The target is an acetyltransferase (GNAT) family protein from Pseudomonadota.

Target sequence: MTYRITTDLDDMDFSVIHGFIANSYWARGIPETTLRKALENSLCFAVLTAEGELVAFARMITDRATFAYLADVFVLESYRGLGLSKKMMSAILAHQDLQGLRRMMLATKDAHGLYKQFGFEAIAEPDRLMQYLRPNVYQAAD

Starting binder sequence: GEEELEKMSLEELEAKAEYYRKYADDMPDEEMVDFYRVLRYALKKAEEEGDEEAAEEYREFLEKVEAAMSEEDLEKAR

Predicted starting complex, target first:
Amino acid sequence: MTYRITTDLDDMDFSVIHGFIANSYWARGIPETTLRKALENSLCFAVLTAEGELVAFARMITDRATFAYLADVFVLESYRGLGLSKKMMSAILAHQDLQGLRRMMLATKDAHGLYKQFGFEAIAEPDRLMQYLRPNVYQAAD
Amino acid sequence: GEEELEKMSLEELEAKAEYYRKYADDMPDEEMVDFYRVLRYALKKAEEEGDEEAAEEYREFLEKVEAAMSEEDLEKAR
């Protein structure tokens, strides 16, 4: 396999990552500065082509000791269907800094089959999870 | 088998390729060998019918698939 997985932010094309995430349903309009801060404080995974082009991404929000939340998972459209999400999940679960965590969490609209293969399951008592939602946080304050 | 793929129309091969692509994340990695074969026969059929737009799309996608496969699986698929 000639695709390479990296966690080095210096290998990752920020413009590609921001372009996808800022147009996603979950983070529409996210400012570049906000996303840079998020990446710098997370353990990020990217899949690169042999030419070094970023074609898939994932971000683990984690203290590397007790907990992680998997966010911002994507595969560029022309690279879907190649099993890259599965390869990225395998690399995530094998990563040294993610061993021994009590809990890894995610939210997904439609990828339950993917994550079940890696041991994720629906939360048995979802009422125990609460959120403080700011739905317009990325709207410009003009 | 390859004999069944040889008999399929381009339309049938395209539908089969779309199915593999749509459900790739839900399938065992072993299915990548069969997916590659479907794509190879779709390319062959597109070329035979003179559908150059489809043929170019399959050539480009096959390169991406080959880059994602192990050498062992490529040997099985040829």
């Amino acid at each position: 396999m000639t695709y390479r997985i990296t966690t080095d932010l210096d290998d990752m094309d920020f413009s590609v990552i921001h372009g996808f995430i800022a147009n996603s349903y979950w983070a529409r309009g996210i400012p570049e500065t906000t996303l840079r801060k998020a990446l710098e404080n997370s353990l990020c995974f990217a899949v690169l082509t042999a030419e070094g082009e970023l074609v898939a991404f994932a971000r683990m929000i984690t203290d590397r000791a007790t907990f992680a939340y998997l966010a911002d998972v994507f595969v560029l459209e022309s690279y879907r269907g190649l099993g890259l999400s599965k390869k990225m999940m395998s690399a995530i679960l094998a990563h040294q800094d993610l061993q021994g965590l009590r809990r890894m969490m995610l939210a997904t609209k439609d990828a339950h089959g993917l994550y079940k293969q890696f041991g994720f399951e629906a939360i048995a008592e979802p009422d125990r999870l609460m959120q403080y939602l700011r739905p317009n946080v990325y709207q410009a304050a003009d | 088998g390859e004999e069944e793929l040889e008999k399929m129309s381009l339309e049938e091969l395209e539908a089969k390729a779309e199915y593999y692509r749509k459900y790739a994340d839900d399938m065992p990695d072993e299915e990548m060998v069969d997916f590659y074969r479907v794509l190879r026969y779709a390319l062959k059929k597109a070329e035979e019918e003179g559908d150059e737009e489809a043929a170019e799309e399959y050539r480009e996608f096959l390169e991406k698939v080959e880059a994602a496969m192990s050498e062992e699986d490529l040997e099985k698929a040829r």

Every structure and binding outcome described here is predicted by computation, not measured.

What happens when p.Val65Ala shortens a side chain in the binder's fourth helix? Computed binding goes up, and this mutant replaces the starting design as the baseline. Val65 rests against target Leu82, whereas alanine only grazes it. The smaller residue may let the helix settle more comfortably.

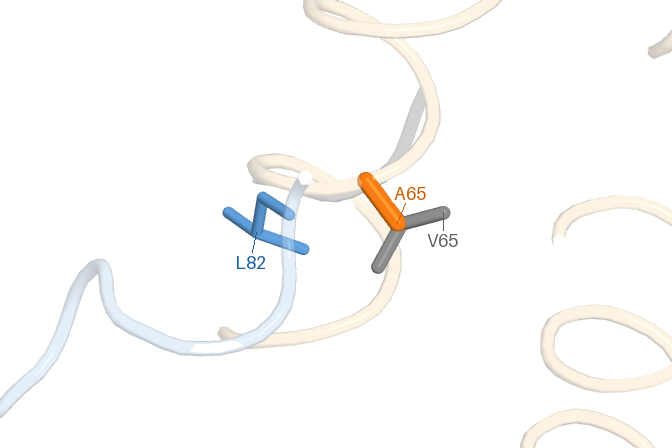
The p.Val65Ala site beside target Leu82, with the old side chain gray, the new one orange and the target blue. The close-ups each come from a single predicted structure, whose polar contacts are dashed; a bond that most other predictions lack is treated as absent in the text.

How does p.Arg21Gln, in the second helix, fare? It comes out behind in the prediction and is dropped. Arg21 hydrogen-bonds to the backbone of target Glu77 and Arg80. Glutamine lies against Arg80 and keeps that bond but loses the one to Glu77, perhaps for lack of reach in this design.

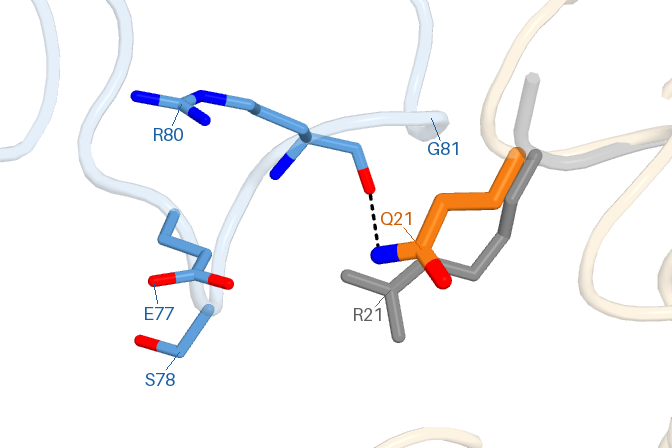
The p.Arg21Gln site with target Glu77, Ser78, Arg80 and Gly81.

What about p.Met27His + p.Lys64Arg, in a binder loop and the fourth helix? The pair is computed to be unfavorable, so the baseline stands. The backbone hydrogen bond from Met27 to target Lys86 disappears with histidine, and binder Arg21 loses its bond to target Arg80. Arg64 preserves lysine's bonds to target Tyr3 and Ser78. Suspicion falls on the loop, though neither mutation is tested alone.

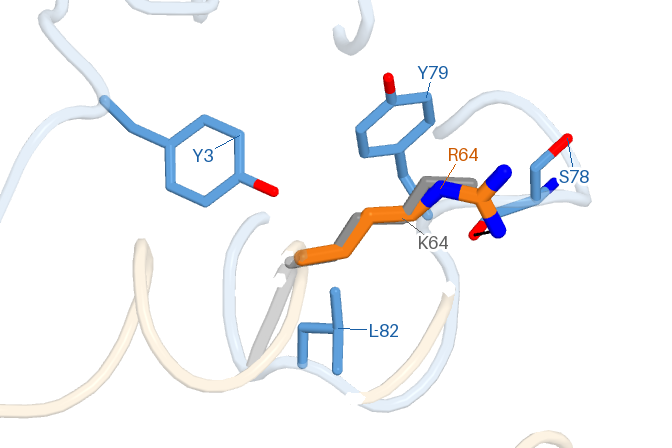
The p.Lys64Arg site with target Tyr3, Ser78, Tyr79 and Leu82.

Where does p.Asp25Tyr + p.Asp26Gly, at the end of the second helix, lead? Computed binding goes down sharply, and both aspartates stay. Tyr25 spreads over target Ser85, Ala111 and Leu114, of which Asp25 touches only Leu114. The backbone bond to target Gln117 shifts from binder position 25 to 26. Tyrosine's bulk or glycine's flexibility could unsettle this helix end.

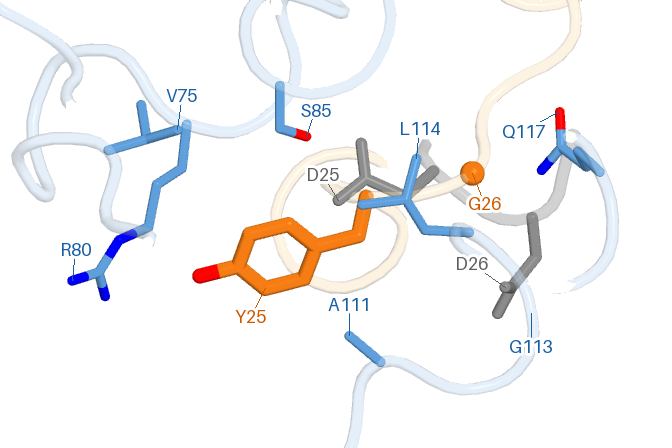
The p.Asp25Tyr + p.Asp26Gly sites, with target residues including Ser85, Ala111, Leu114 and Gln117.

What comes of p.Glu31Ala + p.Glu63Lys, in the third and fourth helices? This mutant is expected to be a stronger binder and becomes the baseline. Neither position holds a lasting contact with the target before or after, and binder Arg21 even loses its bond to target Arg80. The contacts do not explain the gain, though a less negative binder surface might contribute.

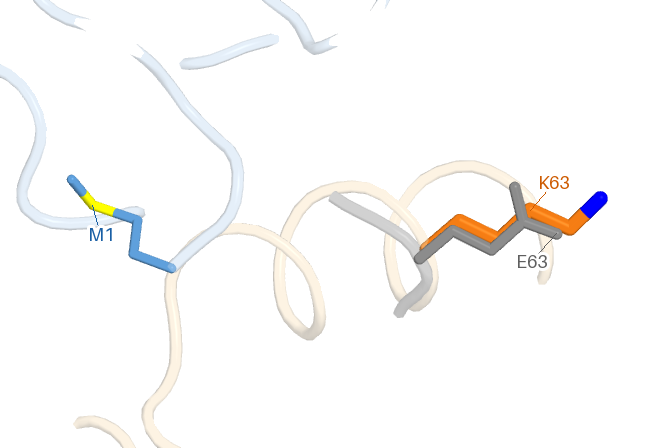
The p.Glu63Lys site with target Met1.

How does the fourth helix respond to p.Lys64Leu + p.Ala65Glu? The mutant is inferior by the score and is set aside. Leu64 touches target Tyr79 and Leu82 but gives up the hydrogen bonds that Lys64 makes with target Tyr3 and Ser78. Glu65 brings a larger, charged side chain against the oily Leu82. Either change could be costly.

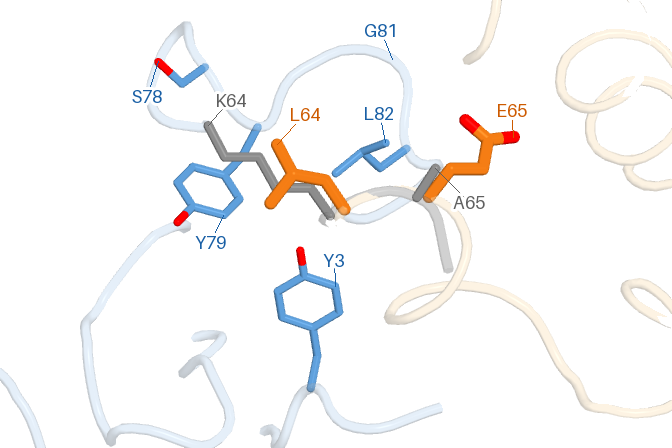
The p.Lys64Leu + p.Ala65Glu sites with target Tyr3, Ser78, Tyr79, Gly81 and Leu82.

What if p.Lys63Glu + p.Ala65Val restores two starting residues? Computed binding goes down, so Lys63 and Ala65 remain. Position 63 still has no stable partner, while valine again presses on target Leu82. This agrees with the earlier preference for alanine, although the charge reversal may also matter.

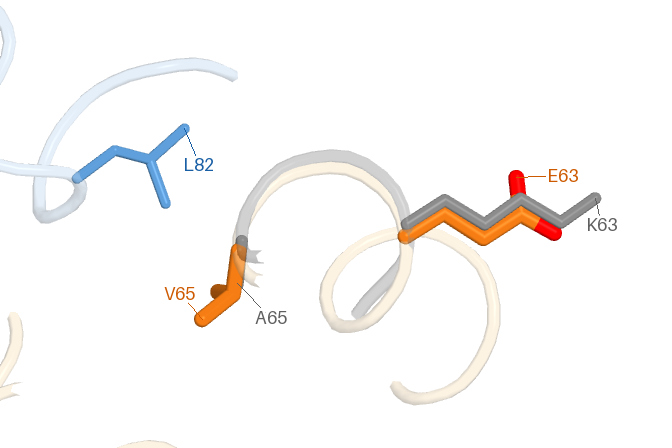
The p.Lys63Glu + p.Ala65Val sites with target Leu82.

What does p.Phe61Leu + p.Lys64Asn do in the same helix? The prediction is about level, and the baseline is kept. Position 61 trades target Leu82 for Ser78, while binder Phe35 comes into contact with Leu82, possibly compensating. Asn64 retains the bonds to target Tyr3 and the Ser78 backbone, losing the one to the serine side chain.

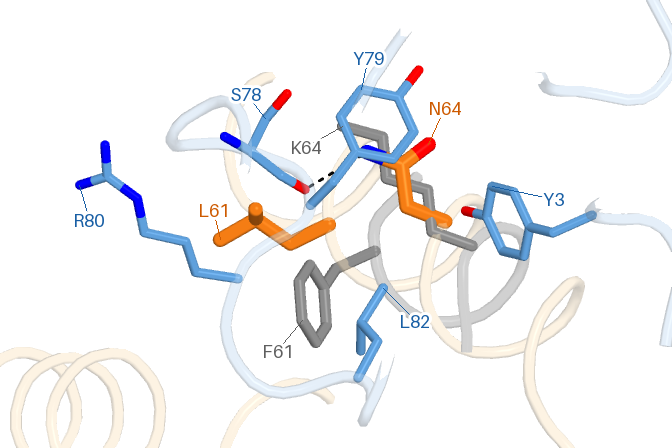
The p.Phe61Leu + p.Lys64Asn sites with target Tyr3, Ser78, Tyr79, Arg80 and Leu82.

And p.Lys64Asn alone? Computed binding is essentially unchanged, and lysine stays. Asparagine again bonds to target Tyr3 and the Ser78 backbone and leans on target Tyr79. Elsewhere, binder Arg21 gains a salt bridge to target Glu77, while binder Asp25 leaves target Leu114. A positive charge at position 64 appears dispensable.

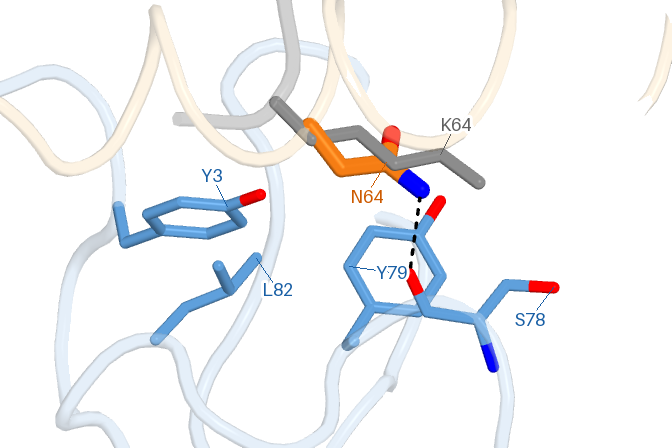
The p.Lys64Asn site with target Tyr3, Ser78, Tyr79 and Leu82.

How does the second helix take p.Asp25Leu? This mutant comes out far behind in the prediction and is discarded. Both residues touch target Leu114 and bond through their backbone to target Gln117, so the contacts offer no explanation. The site may prefer a small polar group to a hydrophobic one.

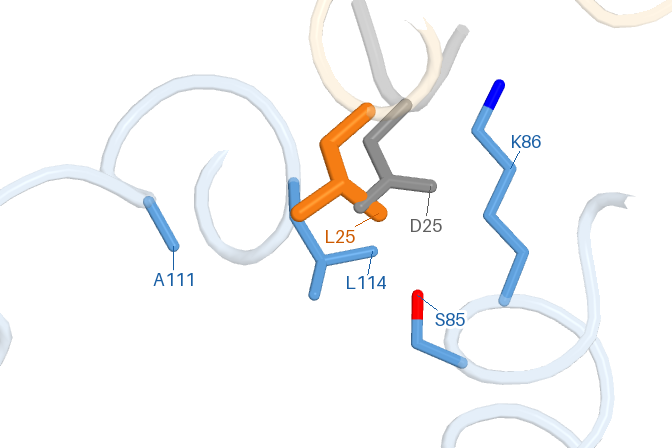
The p.Asp25Leu site with target Ser85, Lys86, Ala111 and Leu114.

What follows from p.Pro28Gln + p.Met32Ser, in the loop and third helix? The pair is computed to be strongly unfavorable and is not kept. Met32 lies against target Leu82, a contact that the short, polar serine cannot sustain. Position 28 only skims target Lys86 either way. Lost hydrophobic contact is a plausible cause, as is a looser loop without proline.

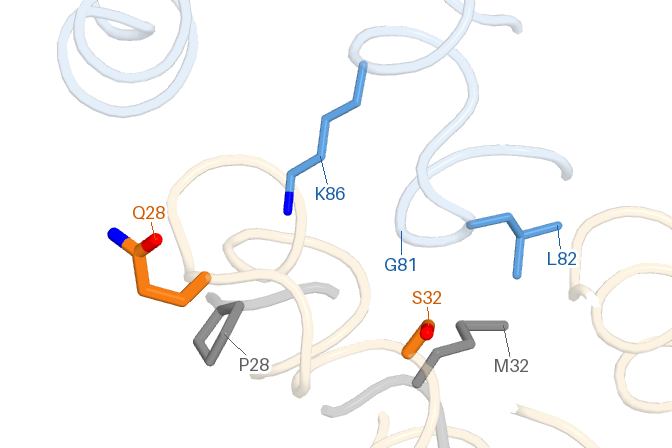
The p.Pro28Gln + p.Met32Ser sites with target Gly81, Leu82 and Lys86.

What is the effect of p.Arg21Val + p.Phe35Ile, in the second and third helices? The mutant is expected to be a much weaker binder, and the baseline holds. Both positions make only glancing contact around target Gly81, before and after, which leaves the drop unexplained. Valine and isoleucine branch close to the backbone and may suit these helices poorly.

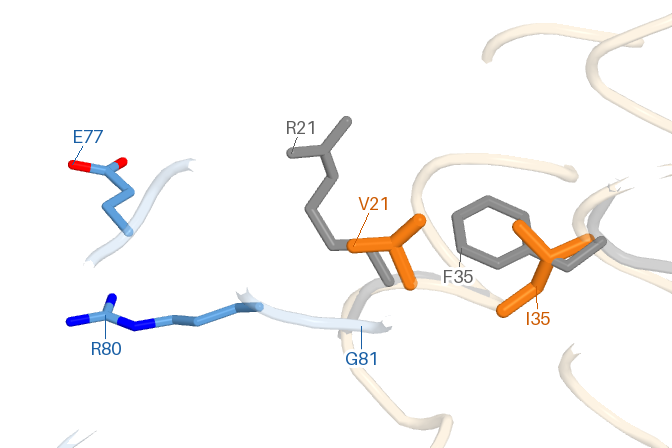
The p.Arg21Val + p.Phe35Ile sites with target Glu77, Arg80 and Gly81.

How does p.Asp26Gln + p.Met32Leu + p.Ala67Pro, spread over the second, third and fourth helices, compare? It comes out ahead in the prediction and becomes the baseline. Where Asp26 hardly reaches the target, Gln26 hydrogen-bonds to the backbone of target Asp110 and Gly113, nestles against Ala111, Gly113 and Leu114, and bonds through its own backbone to Gln117. Binder Asp25 shifts from target Leu114 to Gly81 and bonds to the Gly83 backbone.

Leu32 maintains the contact with target Leu82. Pro67 stays against target Tyr3 but loses alanine's backbone bond to target Thr2, and binder Lys64 loses its bond to the target's Ser78 backbone. Glutamine's longer reach and ability to donate hydrogen bonds are an appealing explanation, but no mutant separates the three mutations.

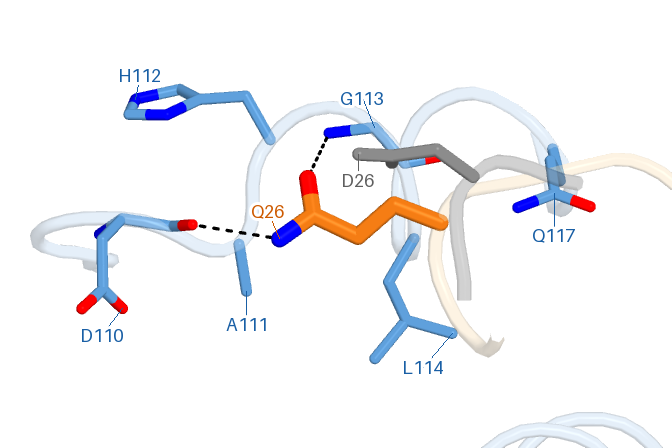
The p.Asp26Gln site with target Asp110, Ala111, His112, Gly113, Leu114 and Gln117.

What does p.Asp25Tyr do by itself in this setting? Computed binding goes down, and aspartate is retained. Asp25 touches target Gly81 and hydrogen-bonds to target Ser85 and the Gly83 backbone. Tyrosine exchanges these for contact with target Ala111 and Leu114, while binder Gln26 loses its hold on Leu114. The ring seems to sacrifice a polar fit and intrude on its neighbor.

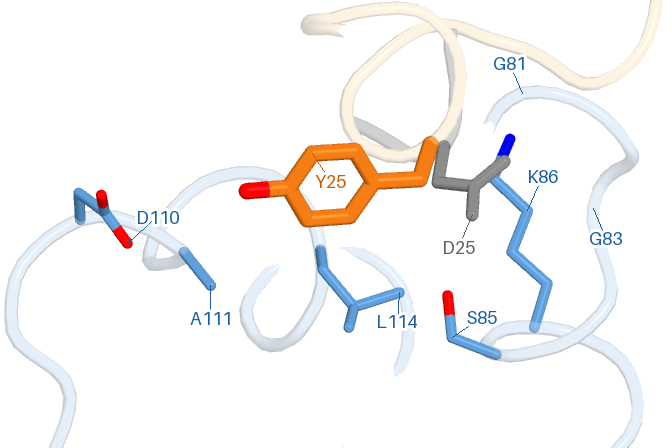
The p.Asp25Tyr site, with target residues including Gly81, Gly83, Ser85, Ala111 and Leu114.

What happens when p.Arg21Gln + p.Lys64Asn are combined here? The score shows a near tie, so the baseline stays. Gln21 still lies against target Arg80 and adds a bond to the target's Glu77 backbone. Asn64 bonds to the backbone of target Ser78 instead of its side chain, and binder Asp25 loses its bond to target Ser85. The earlier cost of Gln21 apparently depends on its surroundings.

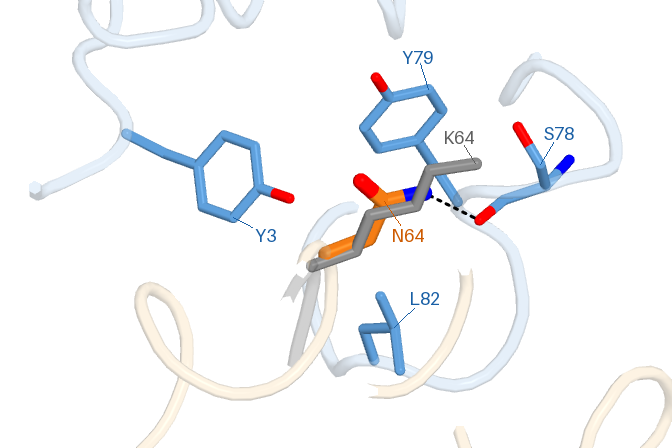
The p.Lys64Asn site with target Tyr3, Ser78, Tyr79 and Leu82.

What about p.Lys7Arg + p.Arg40Met + p.Glu53Ala, in the first, third and fourth helices? Computed binding hardly moves, and the mutations are not adopted. None of these positions steadily engages the target with either residue.

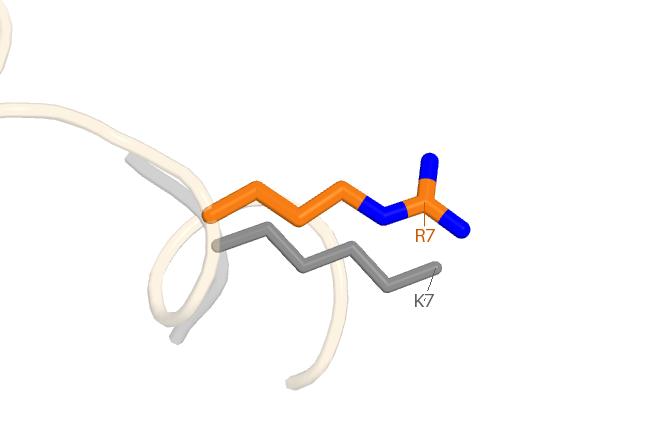
The p.Lys7Arg site, with no target residue close enough to be drawn.

The best design overall carries p.Asp26Gln + p.Glu31Ala + p.Met32Leu + p.Glu63Lys + p.Val65Ala + p.Ala67Pro. It is far superior to the starting design by the score, and its interface is predicted with confidence.

Final binder sequence: GEEELEKMSLEELEAKAEYYRKYADQMPDEALVDFYRVLRYALKKAEEEGDEEAAEEYREFLKKAEPAMSEEDLEKAR

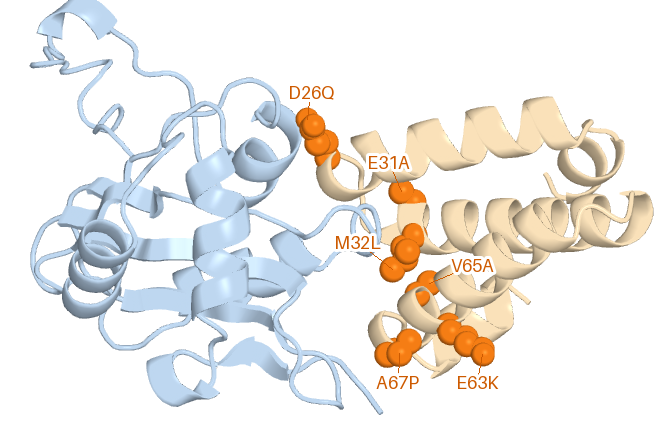
The whole final complex, with the target pale blue, the binder pale orange and side chains that differ from the start as orange spheres.

The predictions favor a binder that surrounds target Leu82 with hydrophobic side chains, here Leu32, Phe35 and Phe61, while keeping position 65 small. At the end of the second helix they favor polar residues: Asp25 for target Gly83 and Ser85, and Gln26 for the target stretch from Asp110 to Gln117. The binder's Met27 backbone and acidic Asp29 hold target Lys86. Position 64 suits a hydrogen-bond donor, lysine or asparagine, beside target Ser78 and Tyr79, while binder Pro67 and Ala68 cover target Tyr3.

The clearest things to avoid are leucine or tyrosine at binder position 25 and valine at 65. With less certainty, because these mutations come in pairs, the predictions also disfavor serine at 32, leucine at 64, glutamate at 65, the tested replacements of Met27 and Pro28, and valine at 21 with isoleucine at 35.